Engineer: The surface this minibinder covers is a set of beta strands and adjoining loops on the GAE domain of human AP-1 complex subunit gamma-like 2.

The target sequence is: APIPDLKVFEREGVQLNLSFIRPPENPALLLITITATNFSEGDVTHFICQAAVPKSLQLQLQAPSGNTVPARGGLPITQLFRILNPNKAPLRLKLRLTYDHFHQSVQEIFEVNNLP

The starting binder is: MSEAERAYFEELKKKLEKRGVEISVEELDEILKKNGYNLFEDDGDFLWAKAITDEMIEKVKKIVESN

The two are predicted to dock like this:
Amino acid sequence: APIPDLKVFEREGVQLNLSFIRPPENPALLLITITATNFSEGDVTHFICQAAVPKSLQLQLQAPSGNTVPARGGLPITQLFRILNPNKAPLRLKLRLTYDHFHQSVQEIFEVNNLP
Amino acid sequence: MSEAERAYFEELKKKLEKRGVEISVEELDEILKKNGYNLFEDDGDFLWAKAITDEMIEKVKKIVESN
Repeated sequence: APIPDLKVFEREGVQLNLSFIRPPENPALLLITITATNFSEGDVTHFICQAAVPKSLQLQLQAPSGNTVPARGGLPITQLFRILNPNKAPLRLKLRLTYDHFHQSVQEIFEVNNLP
Repeated sequence: MSEAERAYFEELKKKLEKRGVEISVEELDEILKKNGYNLFEDDGDFLWAKAITDEMIEKVKKIVESN
């Protein structure tokens, strides 16, 4: 069965959604796609998502699709994270989002809850 | 060097090779540390990583070429 998505961030019409794949051929691997969307009236620019996991896990961030999410449901940003957890350690994930929106610099740091 | 850090440096090394820079993971780690360029942020329990972008690759290339 597919793993349900998580909406992990919302601020002034800017949202971040995580979708998950656990390939059955590699049970140690978790694939996370982040999708940043913007339904506000102002563009999101200089968007960067950084991530952290405990040192016992391996994290690889692929290059994002872009760094801008135009206003009013413009083309989203997507980015793939690969997490290897061969020893079945507890998975914890922190995100740091930085971007410009409505002529302000935004920085948000949080831990993602309810990871599958 | 942890396995997580090594995996990251291996990816960066491959992208540098495409730009004409030949370097081992060990040399890359040493040169970046010597020049105060940090690819990871260690906050005790967690290790933060960045996506490898063209801008980062060019900056790292300049650092490596200066050494």

Analyst: Every structure and outcome here is a prediction, with no affinity measurement behind it. Binder residues 46 to 49 form a strand that pairs with target Ala51 and Val53, while nearby acidic residues meet target Lys55, Lys94 and Arg96. Each variant is compared with the parent sequence, the best design so far.

Engineer: What does W48L+K50M do?

Analyst: Binder Trp48 lies against target Gln50, Ala51, Ala52, Lys94, Leu95, Arg96 and Ile109, while binder Lys50 grazes target Gln50 and Leu61. The predicted loss is large, and no reliable pose emerges. Leucine may be too small for that broad patch, though the two mutations aren't separated.

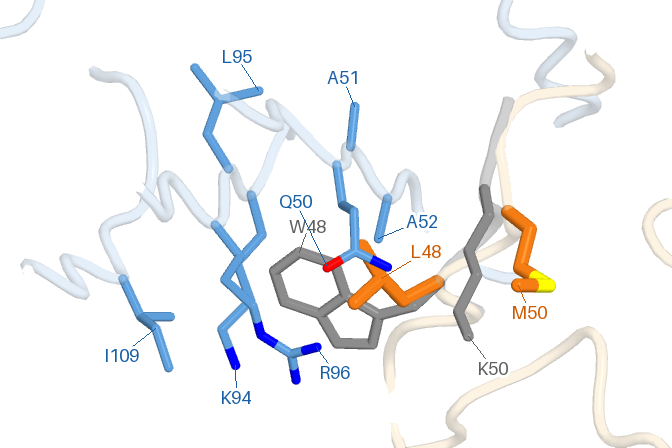
W48L+K50M, with old side chains gray, new ones orange and target residues blue, including Ala52, Lys94 and Arg96. Throughout, dashed lines are the polar contacts of just the one model drawn; the discussion ignores those that don't recur across predictions.

Engineer: And F46G+W48F?

Analyst: This replaces both Trp48 and binder Phe46, which rests on target Ala52, Val53, Pro54, Arg92 and Lys94. The prediction is about level, so the parent stays. In a different pose, Phe48 takes over the site Phe46 vacates, which may compensate for glycine making no steady contact.

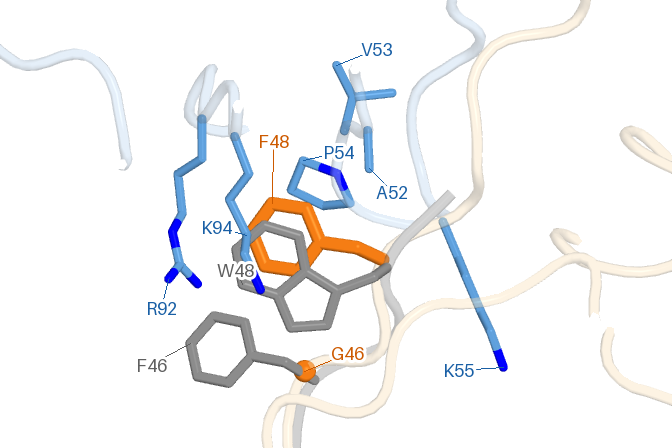
F46G+W48F near target Ala52, Pro54, Arg92 and Lys94, with the old binder laid onto the new pose.

Engineer: What about S2F+D45E?

Analyst: Binder Ser2 has no steady contact, and Asp45 shares a backbone hydrogen bond with target Lys55. The modelled interface improves, and both mutations carry forward. Glu45 forms a salt bridge with target Arg92, plausibly through its longer reach. Phe2 finds no steady partner, but its neighbouring helix gains contacts with target Lys55 and Gln58, so either mutation could contribute.

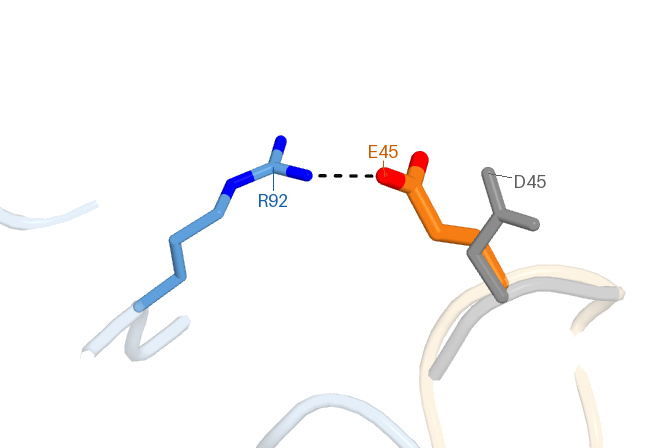
D45E beside target Arg92.

Engineer: How does A4Q+W48L fare?

Analyst: Binder Ala4 touches target Lys55, and Trp48 covers its broad patch. The modelled interface deteriorates sharply, leaving the binder without a dependable placement. Leu48 is the likely cause, since it also appears in the earlier collapse.

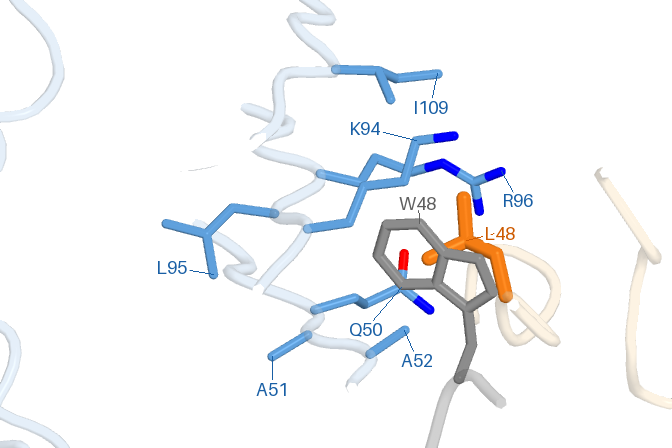
W48L among target Gln50, Ala52, Lys94, Arg96 and Ile109.

Engineer: And A51L+I52L?

Analyst: Binder Ala51 brushes target Leu61, Gln62 and Gln79; binder Ile52 touches target Gln60 and pairs with the backbone of target Leu61. There is no clear predicted change, and the parent stands. Leu51 reaches target Ala63 and Pro64 while Leu52 disengages, apparently an even trade.

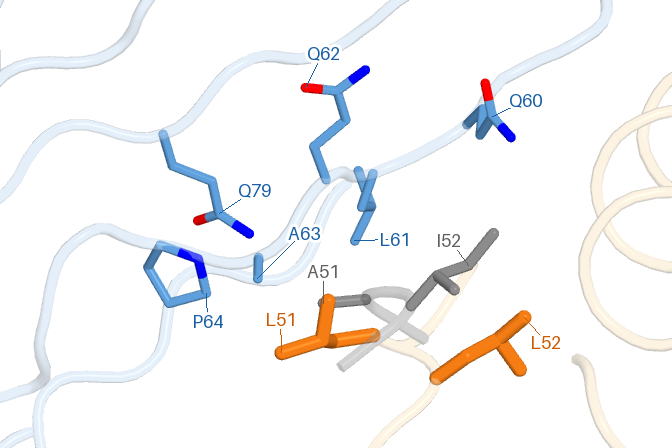
A51L+I52L along target Gln60 to Pro64 and Gln79.

Engineer: What happens with K50V?

Analyst: Binder Lys50 only skims target Leu61 in this parent. The result is a predicted loss. Val50 meets target Gln50, but the helix contacts rearrange and binder Ala7 loses its hydrogen bond to target Gln58, which may outweigh the new packing.

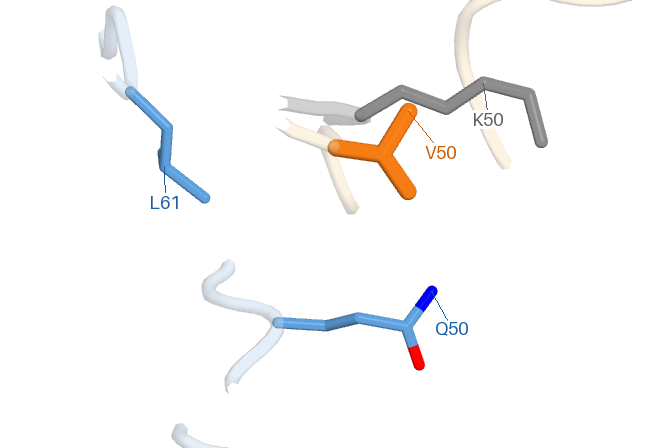
K50V with target Gln50 and Leu61.

Engineer: And I52R?

Analyst: Binder Ile52 supplies that packing on target Gln60 and backbone bond to Leu61. With arginine, the modelled interface deteriorates. Arg52 stretches along target Leu61 to Pro64, but the backbone bond is gone. Leu52 loses it too with no net cost, although there Leu51 may compensate.

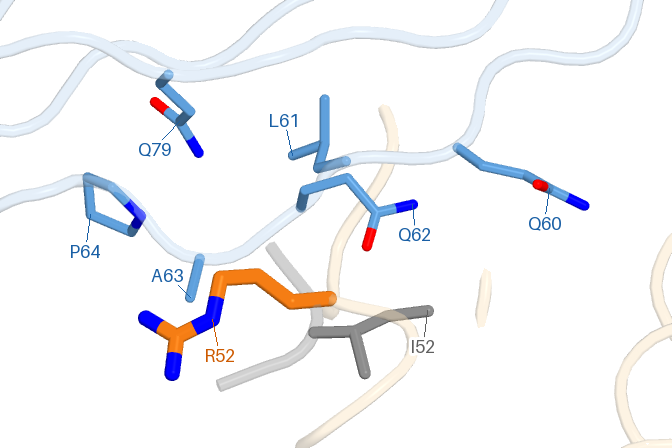
I52R beside target Gln60 to Pro64 and Gln79.

Engineer: What comes of A4S+A49P?

Analyst: Binder Ala4 sits against target Lys55, and binder Ala49 pairs with the backbone of target Ala51. A large predicted gain makes this the parent sequence. Ser4 hydrogen-bonds to the backbone of target Lys55, and Pro49 nestles against target Leu59 and Leu61. Proline cannot donate a backbone hydrogen bond, but its rigidity and nonpolar ring may more than repay that. Neither mutation can be credited alone.

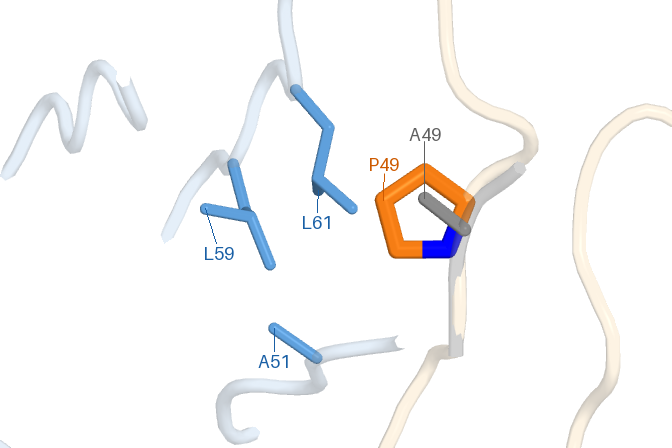
A49P with target Ala51, Leu59 and Leu61.

Engineer: How about F46W+W48M?

Analyst: Binder Phe46 and Trp48 occupy adjoining sites that share target Ala52 and Lys94. The predicted loss is severe, with no trustworthy pose. Tryptophan may crowd the first site, or methionine underfill the second.

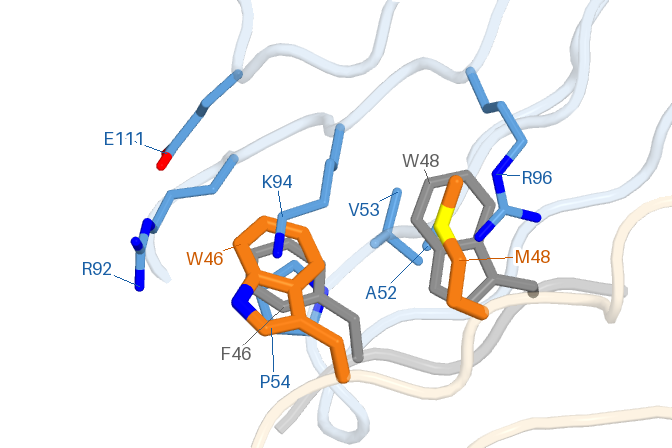
F46W+W48M near target Ala52, Pro54, Arg92, Lys94 and Arg96.

Engineer: And F46M by itself?

Analyst: Binder Phe46 lies in the site around target Pro54 and Arg92. The modelled interface holds about steady, and the parent is kept. Met46 touches the same target residues, suggesting that nonpolar bulk can serve here without a ring.

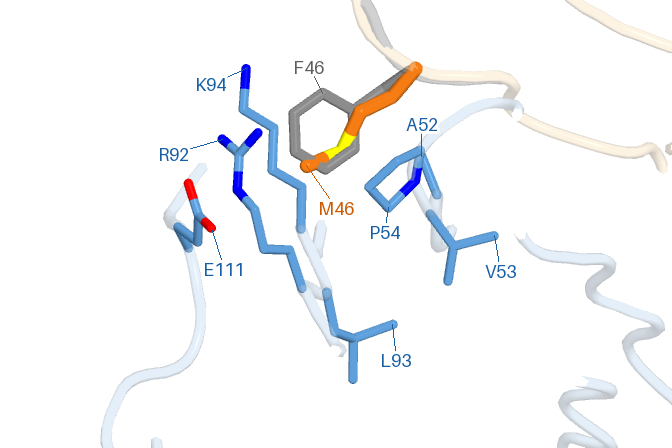
F46M among target Ala52, Val53, Pro54, Arg92 and Lys94.

Engineer: What does S4Q+A51P give?

Analyst: Binder Ser4 bonds to the backbone of target Lys55, and binder Ala51 touches target Leu61. The modelled interface deteriorates badly. Gln4 bonds to the backbone of target Leu57 instead, and Pro51 turns to target Gln50. Binder Ile52 loses its bond to target Leu61, and Trp48 its contact with target Ile109, so proline may be distorting the loop.

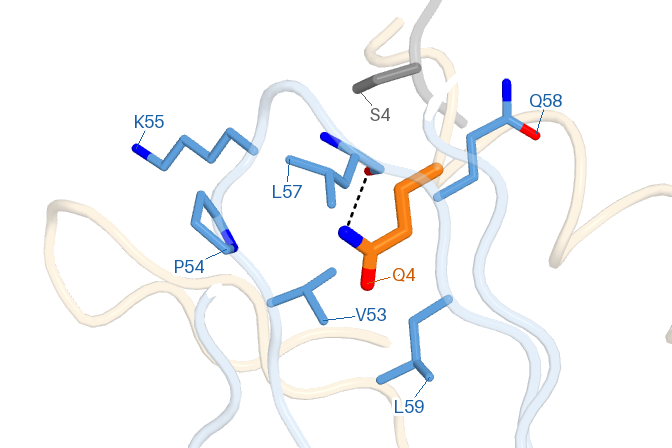
S4Q near target Lys55, Leu57 and Gln58.

Engineer: And F46I+W48M?

Analyst: The binder's two rings together span target Pro54 to the far side of the patch at Ile109. Replacing them brings a predicted loss. Ile46 keeps the phenylalanine's contacts, but Met48 misses target Gln50, Ala51 and Ala52. The pose shifts and salt bridges to target Arg96 and Lys55 disappear, perhaps because methionine cannot bridge the patch.

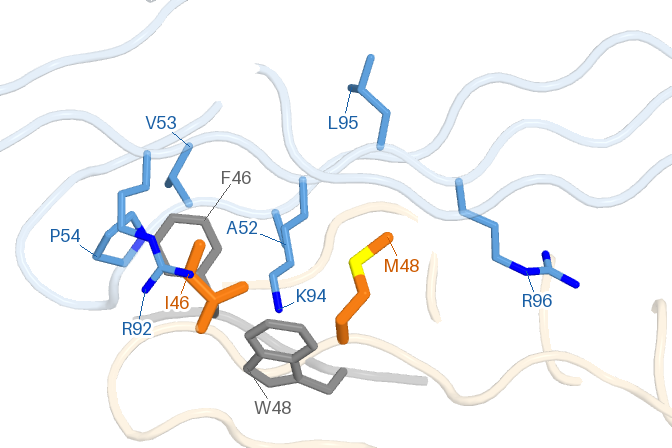
F46I+W48M near target Ala52, Pro54, Lys94 and Arg96, with the old binder laid onto the new pose.

Engineer: What about Y8N?

Analyst: Tyr8, in the binder's first helix, makes only glancing contact with target Gln58, Leu59 and Gln60. There is a slight predicted gain, and the mutation joins the parent sequence. Asn8 hydrogen-bonds to the backbone of target Leu59 and rests against Gln60. A short amide seems to suit this exposed backbone.

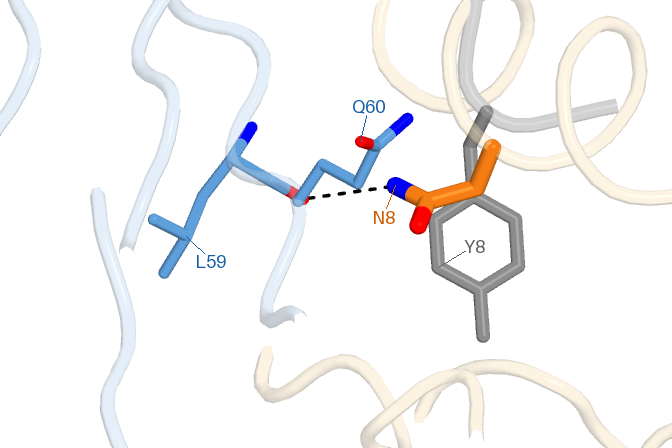
Y8N with target Leu59 and Gln60.

Engineer: And S4Q alone?

Analyst: Binder Ser4 now touches target Lys55 as well as bonding to its backbone. The prediction hardly moves, so serine stays. Gln4 keeps both interactions and adds a backbone hydrogen bond to target Gln58. That points to Pro51 in the S4Q+A51P loss, though the parent differs at position 8.

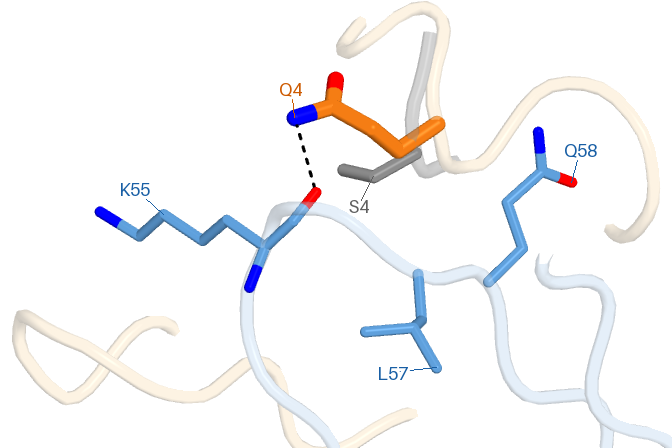
S4Q beside target Lys55, Leu57 and Gln58.

Engineer: How does E3P+E11R turn out?

Analyst: The backbone of binder Glu3 bonds to target Gln58, and binder Glu11 leans on target Gln60. A large predicted loss follows. Pro3 touches target Ser56 and Arg11 bonds to the backbone of target Leu61, but binder Ser4, Ala7 and Asn8 lose their previous hydrogen bonds. Ser4 gains new backbone bonds, yet the helix probably sits less favorably.

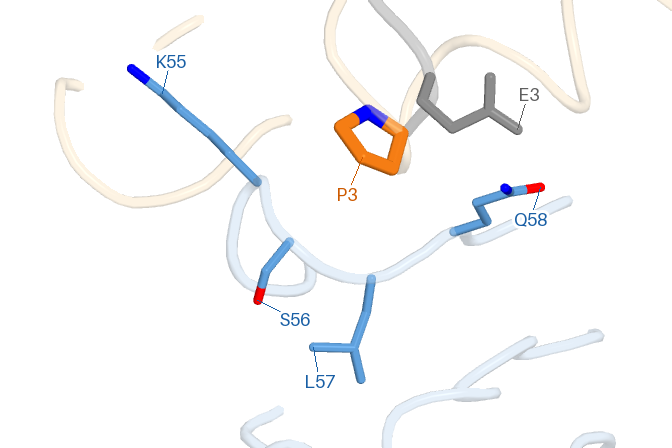
E3P near target Lys55, Ser56, Leu57 and Gln58.

Engineer: And L47F+W48Y?

Analyst: Binder Leu47 pairs with the backbone of target Val53, next to Trp48 on its patch. The modelled interface deteriorates greatly. Phe47 keeps the pairing and adds contact with target Lys55, while Tyr48 only touches target Ala52 and hydrogen-bonds to Lys94. Reduced coverage of the patch is the likelier cause.

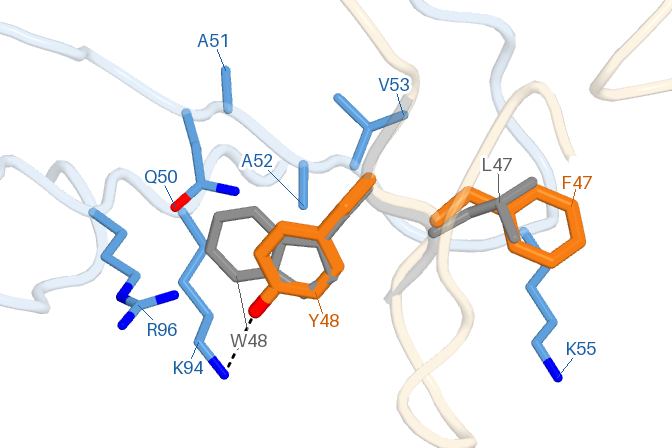
L47F+W48Y with target Ala52, Val53, Lys55 and Lys94.

Engineer: What does W48V do?

Analyst: Binder Trp48 reaches from target Gln50 across to Ile109. Changing it alone causes a large predicted loss, and no credible pose remains. Small, branched valine presumably cannot replace the wide indole surface.

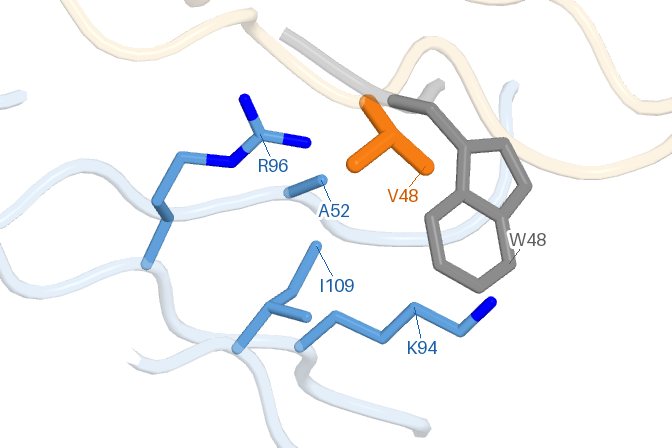
W48V near target Ala52, Lys94, Arg96 and Ile109, with the old binder laid onto the new pose.

Engineer: Which design is best overall?

Analyst: The one carrying S2F+A4S+Y8N+D45E+A49P. It shows a large predicted gain over the start, with moderate confidence in its interface.

Its sequence is: MFESERANFEELKKKLEKRGVEISVEELDEILKKNGYNLFEDDGEFLWPKAITDEMIEKVKKIVESN

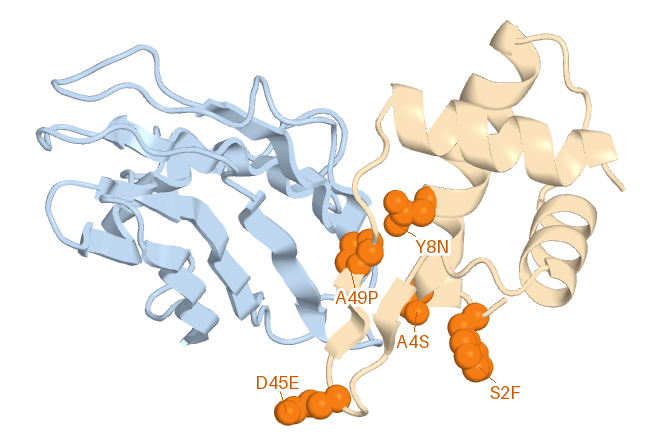
The final complex, with the target pale blue, the binder pale orange and side chains that differ from the start as orange spheres.

Engineer: So what does this target want from a binder?

Analyst: The predictions favor a strand paired with target Val53, with tryptophan at binder position 48 and a sizeable nonpolar residue, phenylalanine or methionine, at 46. Around it, acidic binder residues 41, 42 and 45 meet target Arg96, Lys55 and Arg92. They also favor binder Pro49 together with Ser4, a short amide at 8, and Ile52 holding the backbone of target Leu61.

They disfavor valine at binder position 50, arginine at 52, and the combinations containing proline at 3 or 51. Above all, they disfavor shrinking Trp48: every such variant shows a predicted loss except F46G+W48F, which only breaks even in a different pose.